# Side-chain replacements in an antibody Fv against a CopG family regulator

The target was a bacterial transcriptional regulator of the CopG family, and the sequence used may represent a single domain of it. The site was a patch of helical surface and adjoining loops, approached by an antibody Fv. All structures and binding effects described here were computed, and none is an experimental result.

Target sequence: MEQRIGIVAIIIDRPASVADVNLILHEHADLIVGRMGLPKAAPGIAVISLVVLGYQDKISSLSGKLGQVSGVVCNTVYSKHRVDA

Starting design: VH: DVQLQESGPSLVKPSQTLSLTCSVTGDSVTNHRWSWIRKFPGNRLEYMGFVYNPEDINYNPSLKSRISITRDTSKNQYYLDLNSVTTEDTATYYCANFLKGYWGQGTLVTVSA VL: DIVLTQSPATLSVTPGNSVSLSCRASQSVLDLLHWYQQKSHESPRLLIKYASSRMSGIPSRFSGSGSGTDFTLSINSVETEDFGMYFCQQVKSLPHTFGGGTKLEIK

Predicted complex (target, then binder):
Amino acid sequence: MEQRIGIVAIIIDRPASVADVNLILHEHADLIVGRMGLPKAAPGIAVISLVVLGYQDKISSLSGKLGQVSGVVCNTVYSKHRVDA
Amino acid sequence: DVQLQESGPSLVKPSQTLSLTCSVTGDSVTNHRWSWIRKFPGNRLEYMGFVYNPEDINYNPSLKSRISITRDTSKNQYYLDLNSVTTEDTATYYCANFLKGYWGQGTLVTVSA
Amino acid sequence: DIVLTQSPATLSVTPGNSVSLSCRASQSVLDLLHWYQQKSHESPRLLIKYASSRMSGIPSRFSGSGSGTDFTLSINSVETEDFGMYFCQQVKSLPHTFGGGTKLEIK
Repeated sequence: MEQRIGIVAIIIDRPASVADVNLILHEHADLIVGRMGLPKAAPGIAVISLVVLGYQDKISSLSGKLGQVSGVVCNTVYSKHRVDA
Repeated sequence: DVQLQESGPSLVKPSQTLSLTCSVTGDSVTNHRWSWIRKFPGNRLEYMGFVYNPEDINYNPSLKSRISITRDTSKNQYYLDLNSVTTEDTATYYCANFLKGYWGQGTLVTVSA
Repeated sequence: DIVLTQSPATLSVTPGNSVSLSCRASQSVLDLLHWYQQKSHESPRLLIKYASSRMSGIPSRFSGSGSGTDFTLSINSVETEDFGMYFCQQVKSLPHTFGGGTKLEIK
């Protein structure tokens, strides 16, 4: 399987969920090439944007775990370009 | 410490509505997705649904329009209503939060004439 | 719905021996699978989340492995308090389905 590059957009509308999100990101740090975070993008709203590189199953696992967190909306956009390991 | 406690009738007649309450202490009912799970005789577990807010509610398709899960933030409770019950709805009902691994003690509901 | 098949249905073991419990999914659930223990007259207890992550307070003799469709819960040196039912649950797709369970009993 080839590696994929993508962007994971994370919107958090419940401040209590930020800790759970960060734990998940820490556990998948090997996938994360870059991260931008706005902890107060609006009152009660945090935003995280990730640049990810990895096998699609691993990125899908990250997205699936994030989607289990209440108050979290998560979407992944993949490049059509594939990156050889 | 977070505690979940189910309450409601232990006996319901066929065709009636089964109504259960989950009381949450140590956390707010607004903070998480809160689920109902049931365990049938013979140890089969079934996910029934969850509630978080009006835009984030899920019901198991096997229960179709018979199920409603709601919450009351002022009482810190959430509820299960299951309509038109039959003897096949006899089970132990649990309230749960899967993300944190919290489960109530369970309450046995028997559906019998 | 994703079907989870647990085997064996019953596993008899002498305390001190090690066992492995199997859960197989009808389609890939990635690593989005949880393991629970349920003793008689108790609620389920979450042991392992996401295939391999042991919950706080769970003894180190419990471990989980696998991904995709094949998952294993291992118990090294079974203790008398470990007897009971074990269930797997997938959380990849709604509805979040459970396996039929494995009963761990004293030999």

Residues are numbered sequentially along each chain, without a standard antibody scheme. In the starting model, the heavy chain faced target loop residues R14, V69, S70 and G71, along with helical D20 and G67. The light chain covered target helical residues D57, S60, S61, G64, K65 and Q68. Each mutant was built on the running best and compared with it.

## 1. Heavy-chain N31R + R33N

Both replacements lay in CDR-H1. Heavy-chain N31 rested against target R14 and hydrogen-bonded to it. Heavy-chain R33 bonded to the backbone of target G67 and, through its own backbone, to target S70.

Predicted affinity was far lower, and the starting design remained the running best. The mutant could not be placed reliably on the target. An arginine beside target R14 may have been repelled, and asparagine may have been too short to reach G67, but the two effects could not be separated.

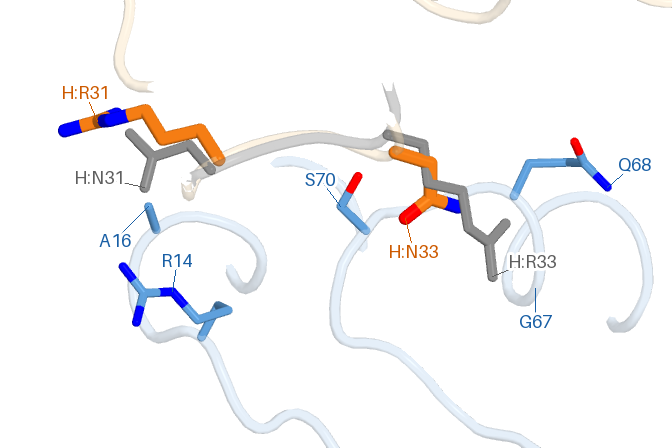
Heavy-chain N31R + R33N near target R14, A16, G67, Q68 and S70, with old side chains gray, new ones orange and target residues blue. Dashes in these pictures mark polar contacts in a single prediction; the text counts only contacts that most of the models share.

## 2. Heavy-chain N31F + light-chain L30V

This mutant replaced heavy-chain N31, the partner of target R14, and light-chain L30, a CDR-L1 residue lying against target D57 and S60.

The pair was computed to be unfavorable. Heavy-chain F31 still touched R14 but lacked the hydrogen bond. Light-chain V30 met D57 and S61, and the neighboring light-chain L32 lost contact with target K65. Either the missing bond or the altered light-chain fit could have been responsible.

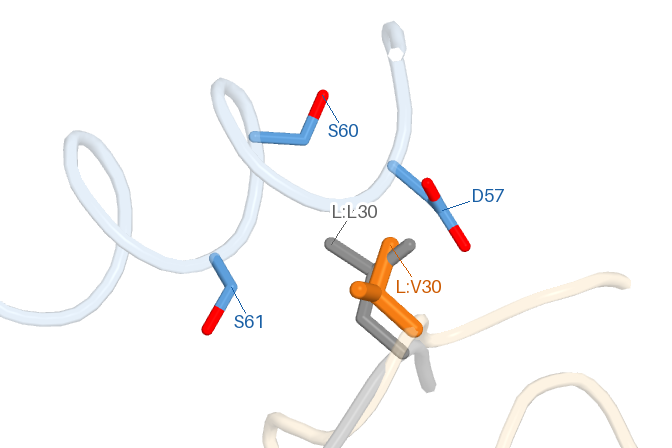
Light-chain L30V with target D57, S60 and S61.

## 3. Heavy-chain L99F + K100Y

In CDR-H3, heavy-chain L99 touched target V69, and heavy-chain K100 formed a salt bridge with target D20.

Predicted affinity increased, and the mutant became the running best. Heavy-chain F99 kept the V69 contact and extended to D20 and Q68, while Y100 both lay against D20 and hydrogen-bonded to it. The two rings probably covered enough additional surface to outweigh the lost salt bridge, although neither replacement was tested alone.

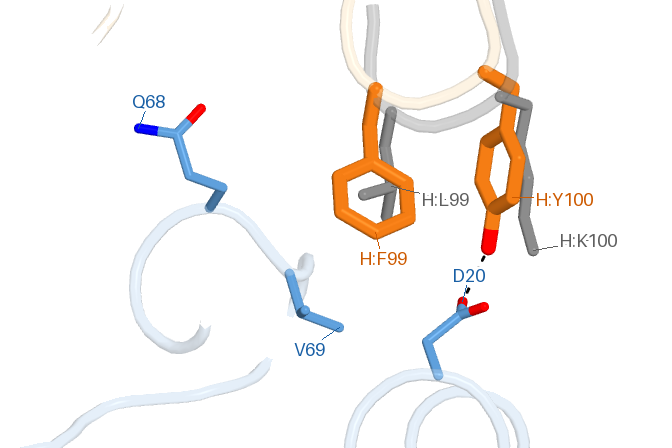
Heavy-chain L99F + K100Y with target D20, Q68 and V69.

## 4. Heavy-chain N31W + light-chain V91L

Heavy-chain N31 lay against target R14, now with a backbone hydrogen bond. Light-chain V91, in CDR-L3, touched target Q68 and bonded to it through the backbone.

The replacements were predicted to be harmless but offered no gain, so neither was kept. Light-chain L91 reproduced the valine's contacts. Heavy-chain W31 lay against target D13 and R14 and made a backbone bond to S70. Nearby, heavy-chain D27 gained a salt bridge with R14, and H32 touched and bonded to S70, while heavy-chain R33 and Y52 lost their S70 contacts. These gains and losses may have cancelled.

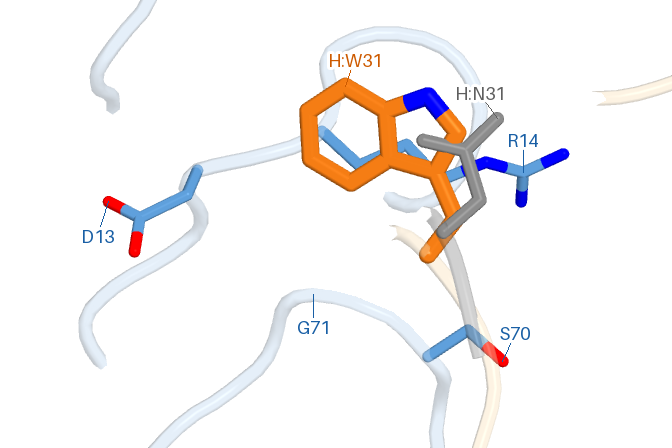
Heavy-chain N31W with target D13, R14, S70 and G71, the old binder overlaid on the new pose.

## 5. Light-chain L30A

This single replacement shortened the leucine that contacted target D57 and S60.

Predicted affinity was essentially unchanged, and the leucine was retained. Light-chain A30 touched only D57, and light-chain L32 exchanged its contact with target K65 for one with S61. New hydrogen bonds joined light-chain S28 to D57 and heavy-chain R33 to the backbone of target V69. The leucine's bulk appeared dispensable, perhaps because small adjustments elsewhere compensated.

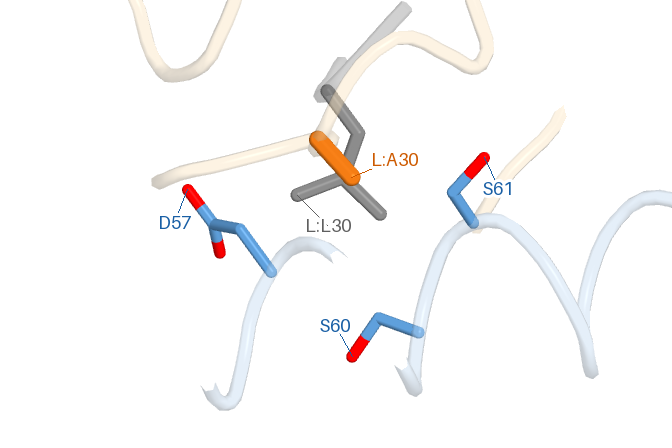
Light-chain L30A with target D57, S60 and S61.

## 6. Heavy-chain N31H + light-chain Y50K

Heavy-chain N31, beside target R14, was replaced together with light-chain Y50, a CDR-L2 residue whose ring lay against target K65.

This combination was predicted to diminish binding sharply and was discarded. No dependable bound arrangement emerged. Exchanging a ring for a positive charge next to K65 was a plausible cause, but the histidine may also have contributed.

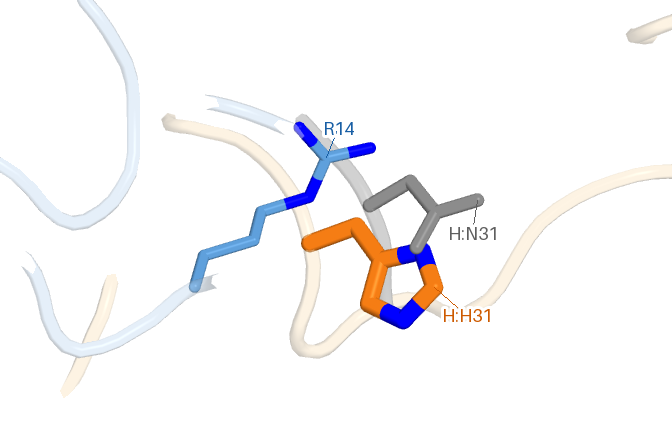
Heavy-chain N31H with target R14.

## 7. Heavy-chain H32S + Y52D

Heavy-chain H32, in CDR-H1, only grazed target R14 and S70. Heavy-chain Y52, in CDR-H2, rested on target S70 and G71.

The mutant was predicted to boost binding and became the running best. Heavy-chain S32 remained at the margin of the interface. D52 gave up the G71 contact but kept that with S70 and added a hydrogen bond to it, while heavy-chain R33 lost its backbone bond to S70. A short acidic side chain plausibly suited a loop surface bearing a serine hydroxyl and a nearby arginine, though its contribution was not isolated.

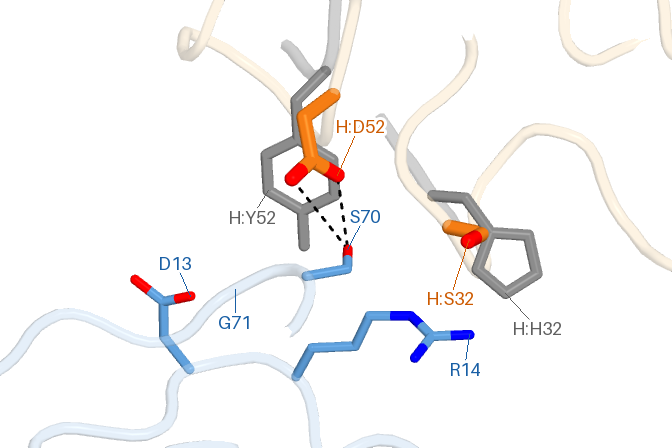
Heavy-chain H32S + Y52D with target D13, R14, S70 and G71.

## 8. Heavy-chain Y100M + light-chain Y50H

Two tyrosines were replaced. Heavy-chain Y100 touched and hydrogen-bonded to target D20, and light-chain Y50 lay against target K65 while bonding to Q68.

Predicted affinity decreased. Light-chain H50 preserved both interactions, whereas heavy-chain M100 made no persistent contact with the target. Losing the ring and hydroxyl at D20 was the more evident explanation, although a cost from the histidine could not be excluded.

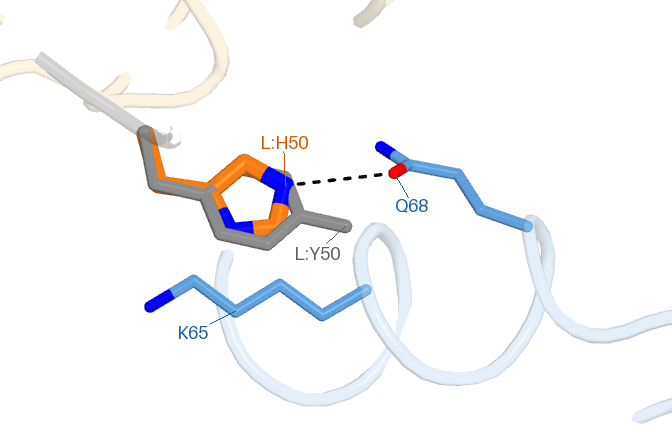
Light-chain Y50H with target K65 and Q68.

## 9. Heavy-chain R33E

In the running best, heavy-chain R33 made only glancing contact with target G67, Q68, V69 and S70. This replacement reversed its charge.

The change was computed to be strongly unfavorable. Heavy-chain E33 merely brushed Q68 and S70, and heavy-chain D52 no longer rested against S70. The arginine's sparse contacts did not account for so large an effect. It may have supported the acidic D52 or complemented the target's backbone carbonyls, roles that glutamate would fill poorly.

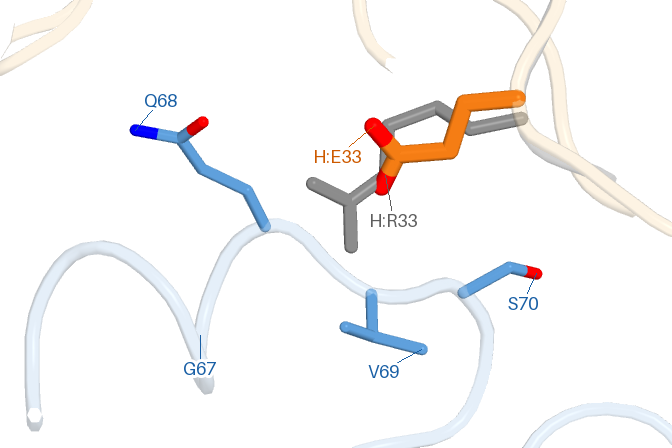
Heavy-chain R33E with target G67, Q68, V69 and S70.

## 10. Heavy-chain R33M + light-chain Y50D

Heavy-chain R33, skirting target G67 to S70, became an uncharged methionine. Light-chain Y50, the partner of target K65 and Q68, became aspartate.

Predicted affinity fell steeply, and the position of the Fv on the target was uncertain. Any attraction between the aspartate and K65 was evidently insufficient. Losing the arginine, the tyrosine ring or both could have caused the decline.

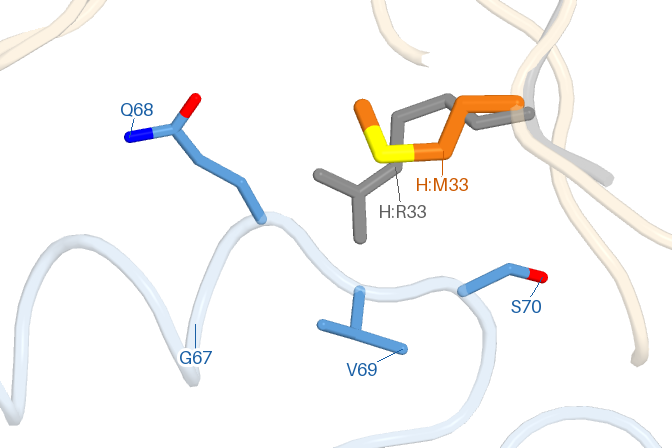
Heavy-chain R33M with target G67, Q68, V69 and S70, the mutant overlaid on the earlier design's pose.

## 11. Heavy-chain R33K + light-chain Y50A

Here the positive charge of heavy-chain R33 was preserved beside target G67 to S70, and the light-chain Y50 ring was removed from target K65 and Q68.

The pair was predicted to be very harmful. Heavy-chain K33 hydrogen-bonded to the backbone of G67 and made a backbone bond to S70, but light-chain A50 scarcely reached K65. The lost tyrosine contacts may have outweighed the new bonds, or lysine may have been an inadequate substitute for arginine.

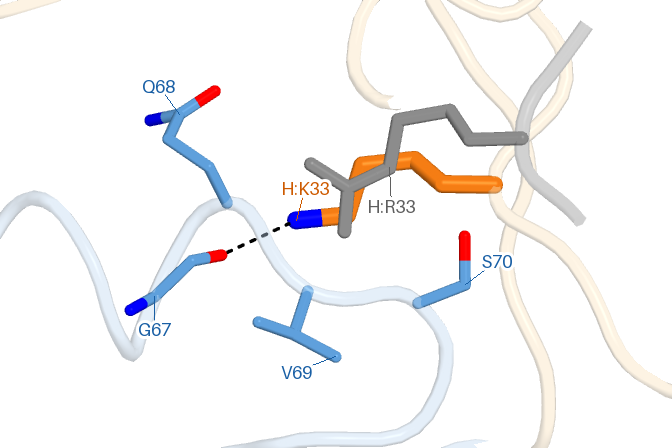
Heavy-chain R33K with target G67, Q68, V69 and S70.

## 12. Heavy-chain F98L

Heavy-chain F98, in CDR-H3, had no sustained contact with the target.

Its replacement with leucine was predicted to be helpful, and the mutant became the running best. L98 also stayed clear of the target, so direct contacts did not explain the gain. The smaller side chain may have helped the loop position heavy-chain F99 and Y100.

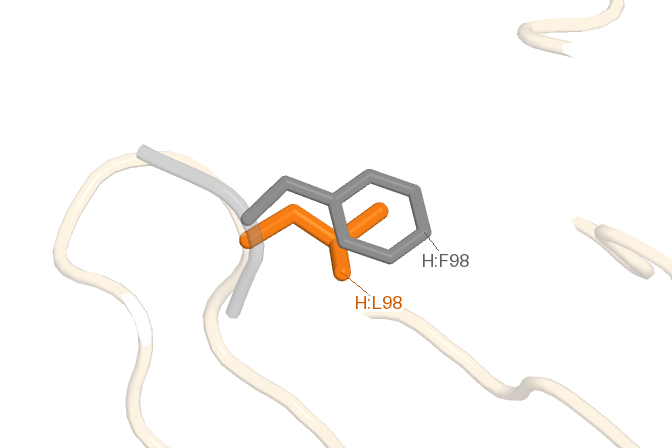
Heavy-chain F98L, with no target residue close enough to be drawn.

## 13. Heavy-chain S32T + light-chain Y50Q

Heavy-chain S32 lightly touched target R14 and S70, and light-chain Y50 lay against target K65.

Predicted affinity was lower. Heavy-chain T32 remained peripheral, and light-chain Q50 still contacted K65. Heavy-chain N53 gained contact with R14, including a backbone bond, and heavy-chain framework R71 no longer sat near that like charge. These apparently favorable shifts did not explain the decline. Glutamine may have covered K65 less well than a ring, but the threonine could also have been responsible.

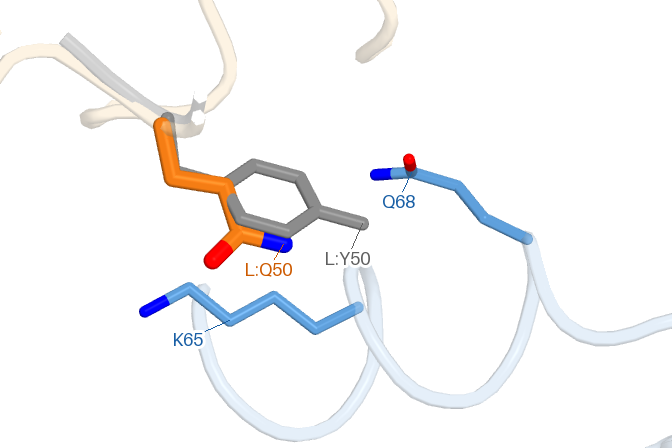
Light-chain Y50Q with target K65 and Q68.

## 14. Heavy-chain S32H + P54E

This mutant restored histidine at heavy-chain position 32, on the fringe of target R14 and S70. It also replaced heavy-chain P54, a CDR-H2 residue with no lasting target contact.

The computed effect was about neutral, and the running best was retained. Heavy-chain H32 only grazed the same residues, and E54 did not engage the target. Heavy-chain R71 again lost its proximity to R14, without evident benefit.

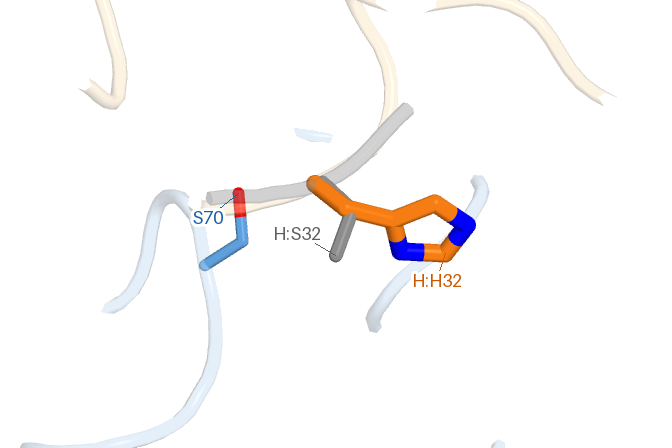
Heavy-chain S32H with target S70.

## 15. Heavy-chain S32H + light-chain K92Y

The same reversion beside target R14 and S70 was combined with replacement of light-chain K92, a CDR-L3 residue that made no regular target contact.

Predicted affinity showed little change, and neither replacement was kept. Heavy-chain H32 stayed marginal, and light-chain Y92 found no partner. The two neutral mutants containing S32H suggested that Y52D had supplied most of the gain in mutant 7.

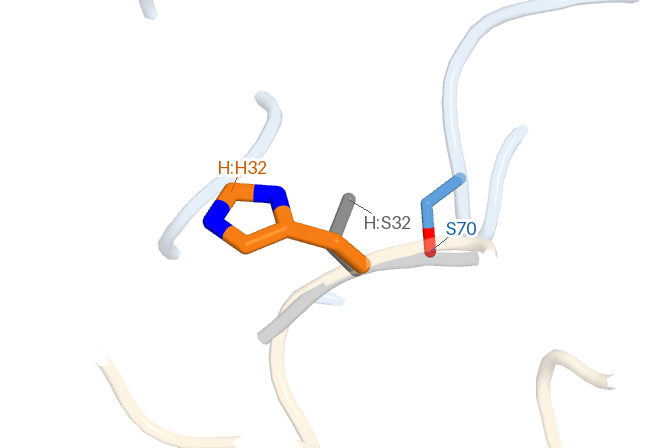
Heavy-chain S32H, from the mutant also carrying light-chain K92Y, with target S70.

## The best design and what the target favors

The best design was mutant 12, which carried heavy-chain H32S + Y52D + F98L + L99F + K100Y and the original light chain. Its predicted affinity was far higher than that of the starting design, and its interface was modelled with confidence.

Final design: VH: DVQLQESGPSLVKPSQTLSLTCSVTGDSVTNSRWSWIRKFPGNRLEYMGFVDNPEDINYNPSLKSRISITRDTSKNQYYLDLNSVTTEDTATYYCANLFYGYWGQGTLVTVSA VL: DIVLTQSPATLSVTPGNSVSLSCRASQSVLDLLHWYQQKSHESPRLLIKYASSRMSGIPSRFSGSGSGTDFTLSINSVETEDFGMYFCQQVKSLPHTFGGGTKLEIK

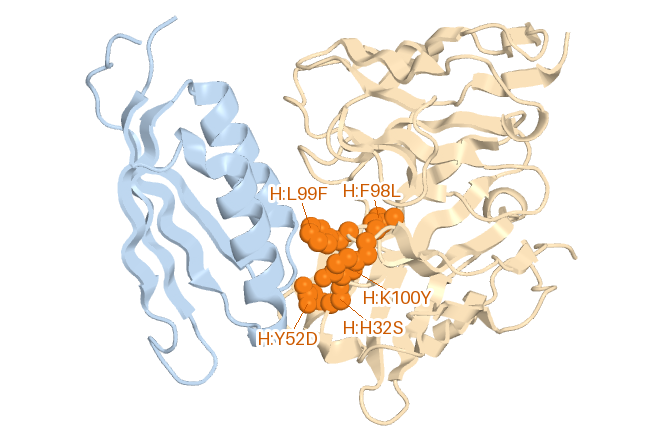
The whole final complex, with the target pale blue, the binder pale orange and side chains that differ from the start shown as orange spheres.

On the heavy chain, the predictions favored aromatic coverage of target D20, Q68 and V69 by F99 and Y100, with the tyrosine also hydrogen-bonding to D20. They favored leucine over phenylalanine at the adjacent position 98. A short acid suited position 52, where aspartate bonded to target S70 and, in the final model, formed a salt bridge with R14. Heavy-chain T30 added a backbone bond to R14, and N31 touched target A16.

On the light chain, the favored design retained D31, which bonded to target S61 and paired with K65, and L32, which covered G64 and K65. Y50 also lay against K65, and V91 held Q68 through side-chain contact and a backbone bond. Light-chain positions 30, 91 and 92 and heavy-chain positions 32 and 54 tolerated some replacements without predicted gain.

The predictions argued against replacing heavy-chain R33, above all with an acid, despite its few contacts. Every mutant lacking light-chain Y50 also had lower predicted affinity, although each carried a second replacement. Overall, the models favored keeping those two residues, avoiding added positive charge beside target R14 or K65, and presenting aromatic side chains at D20 and an acidic one near R14 and S70.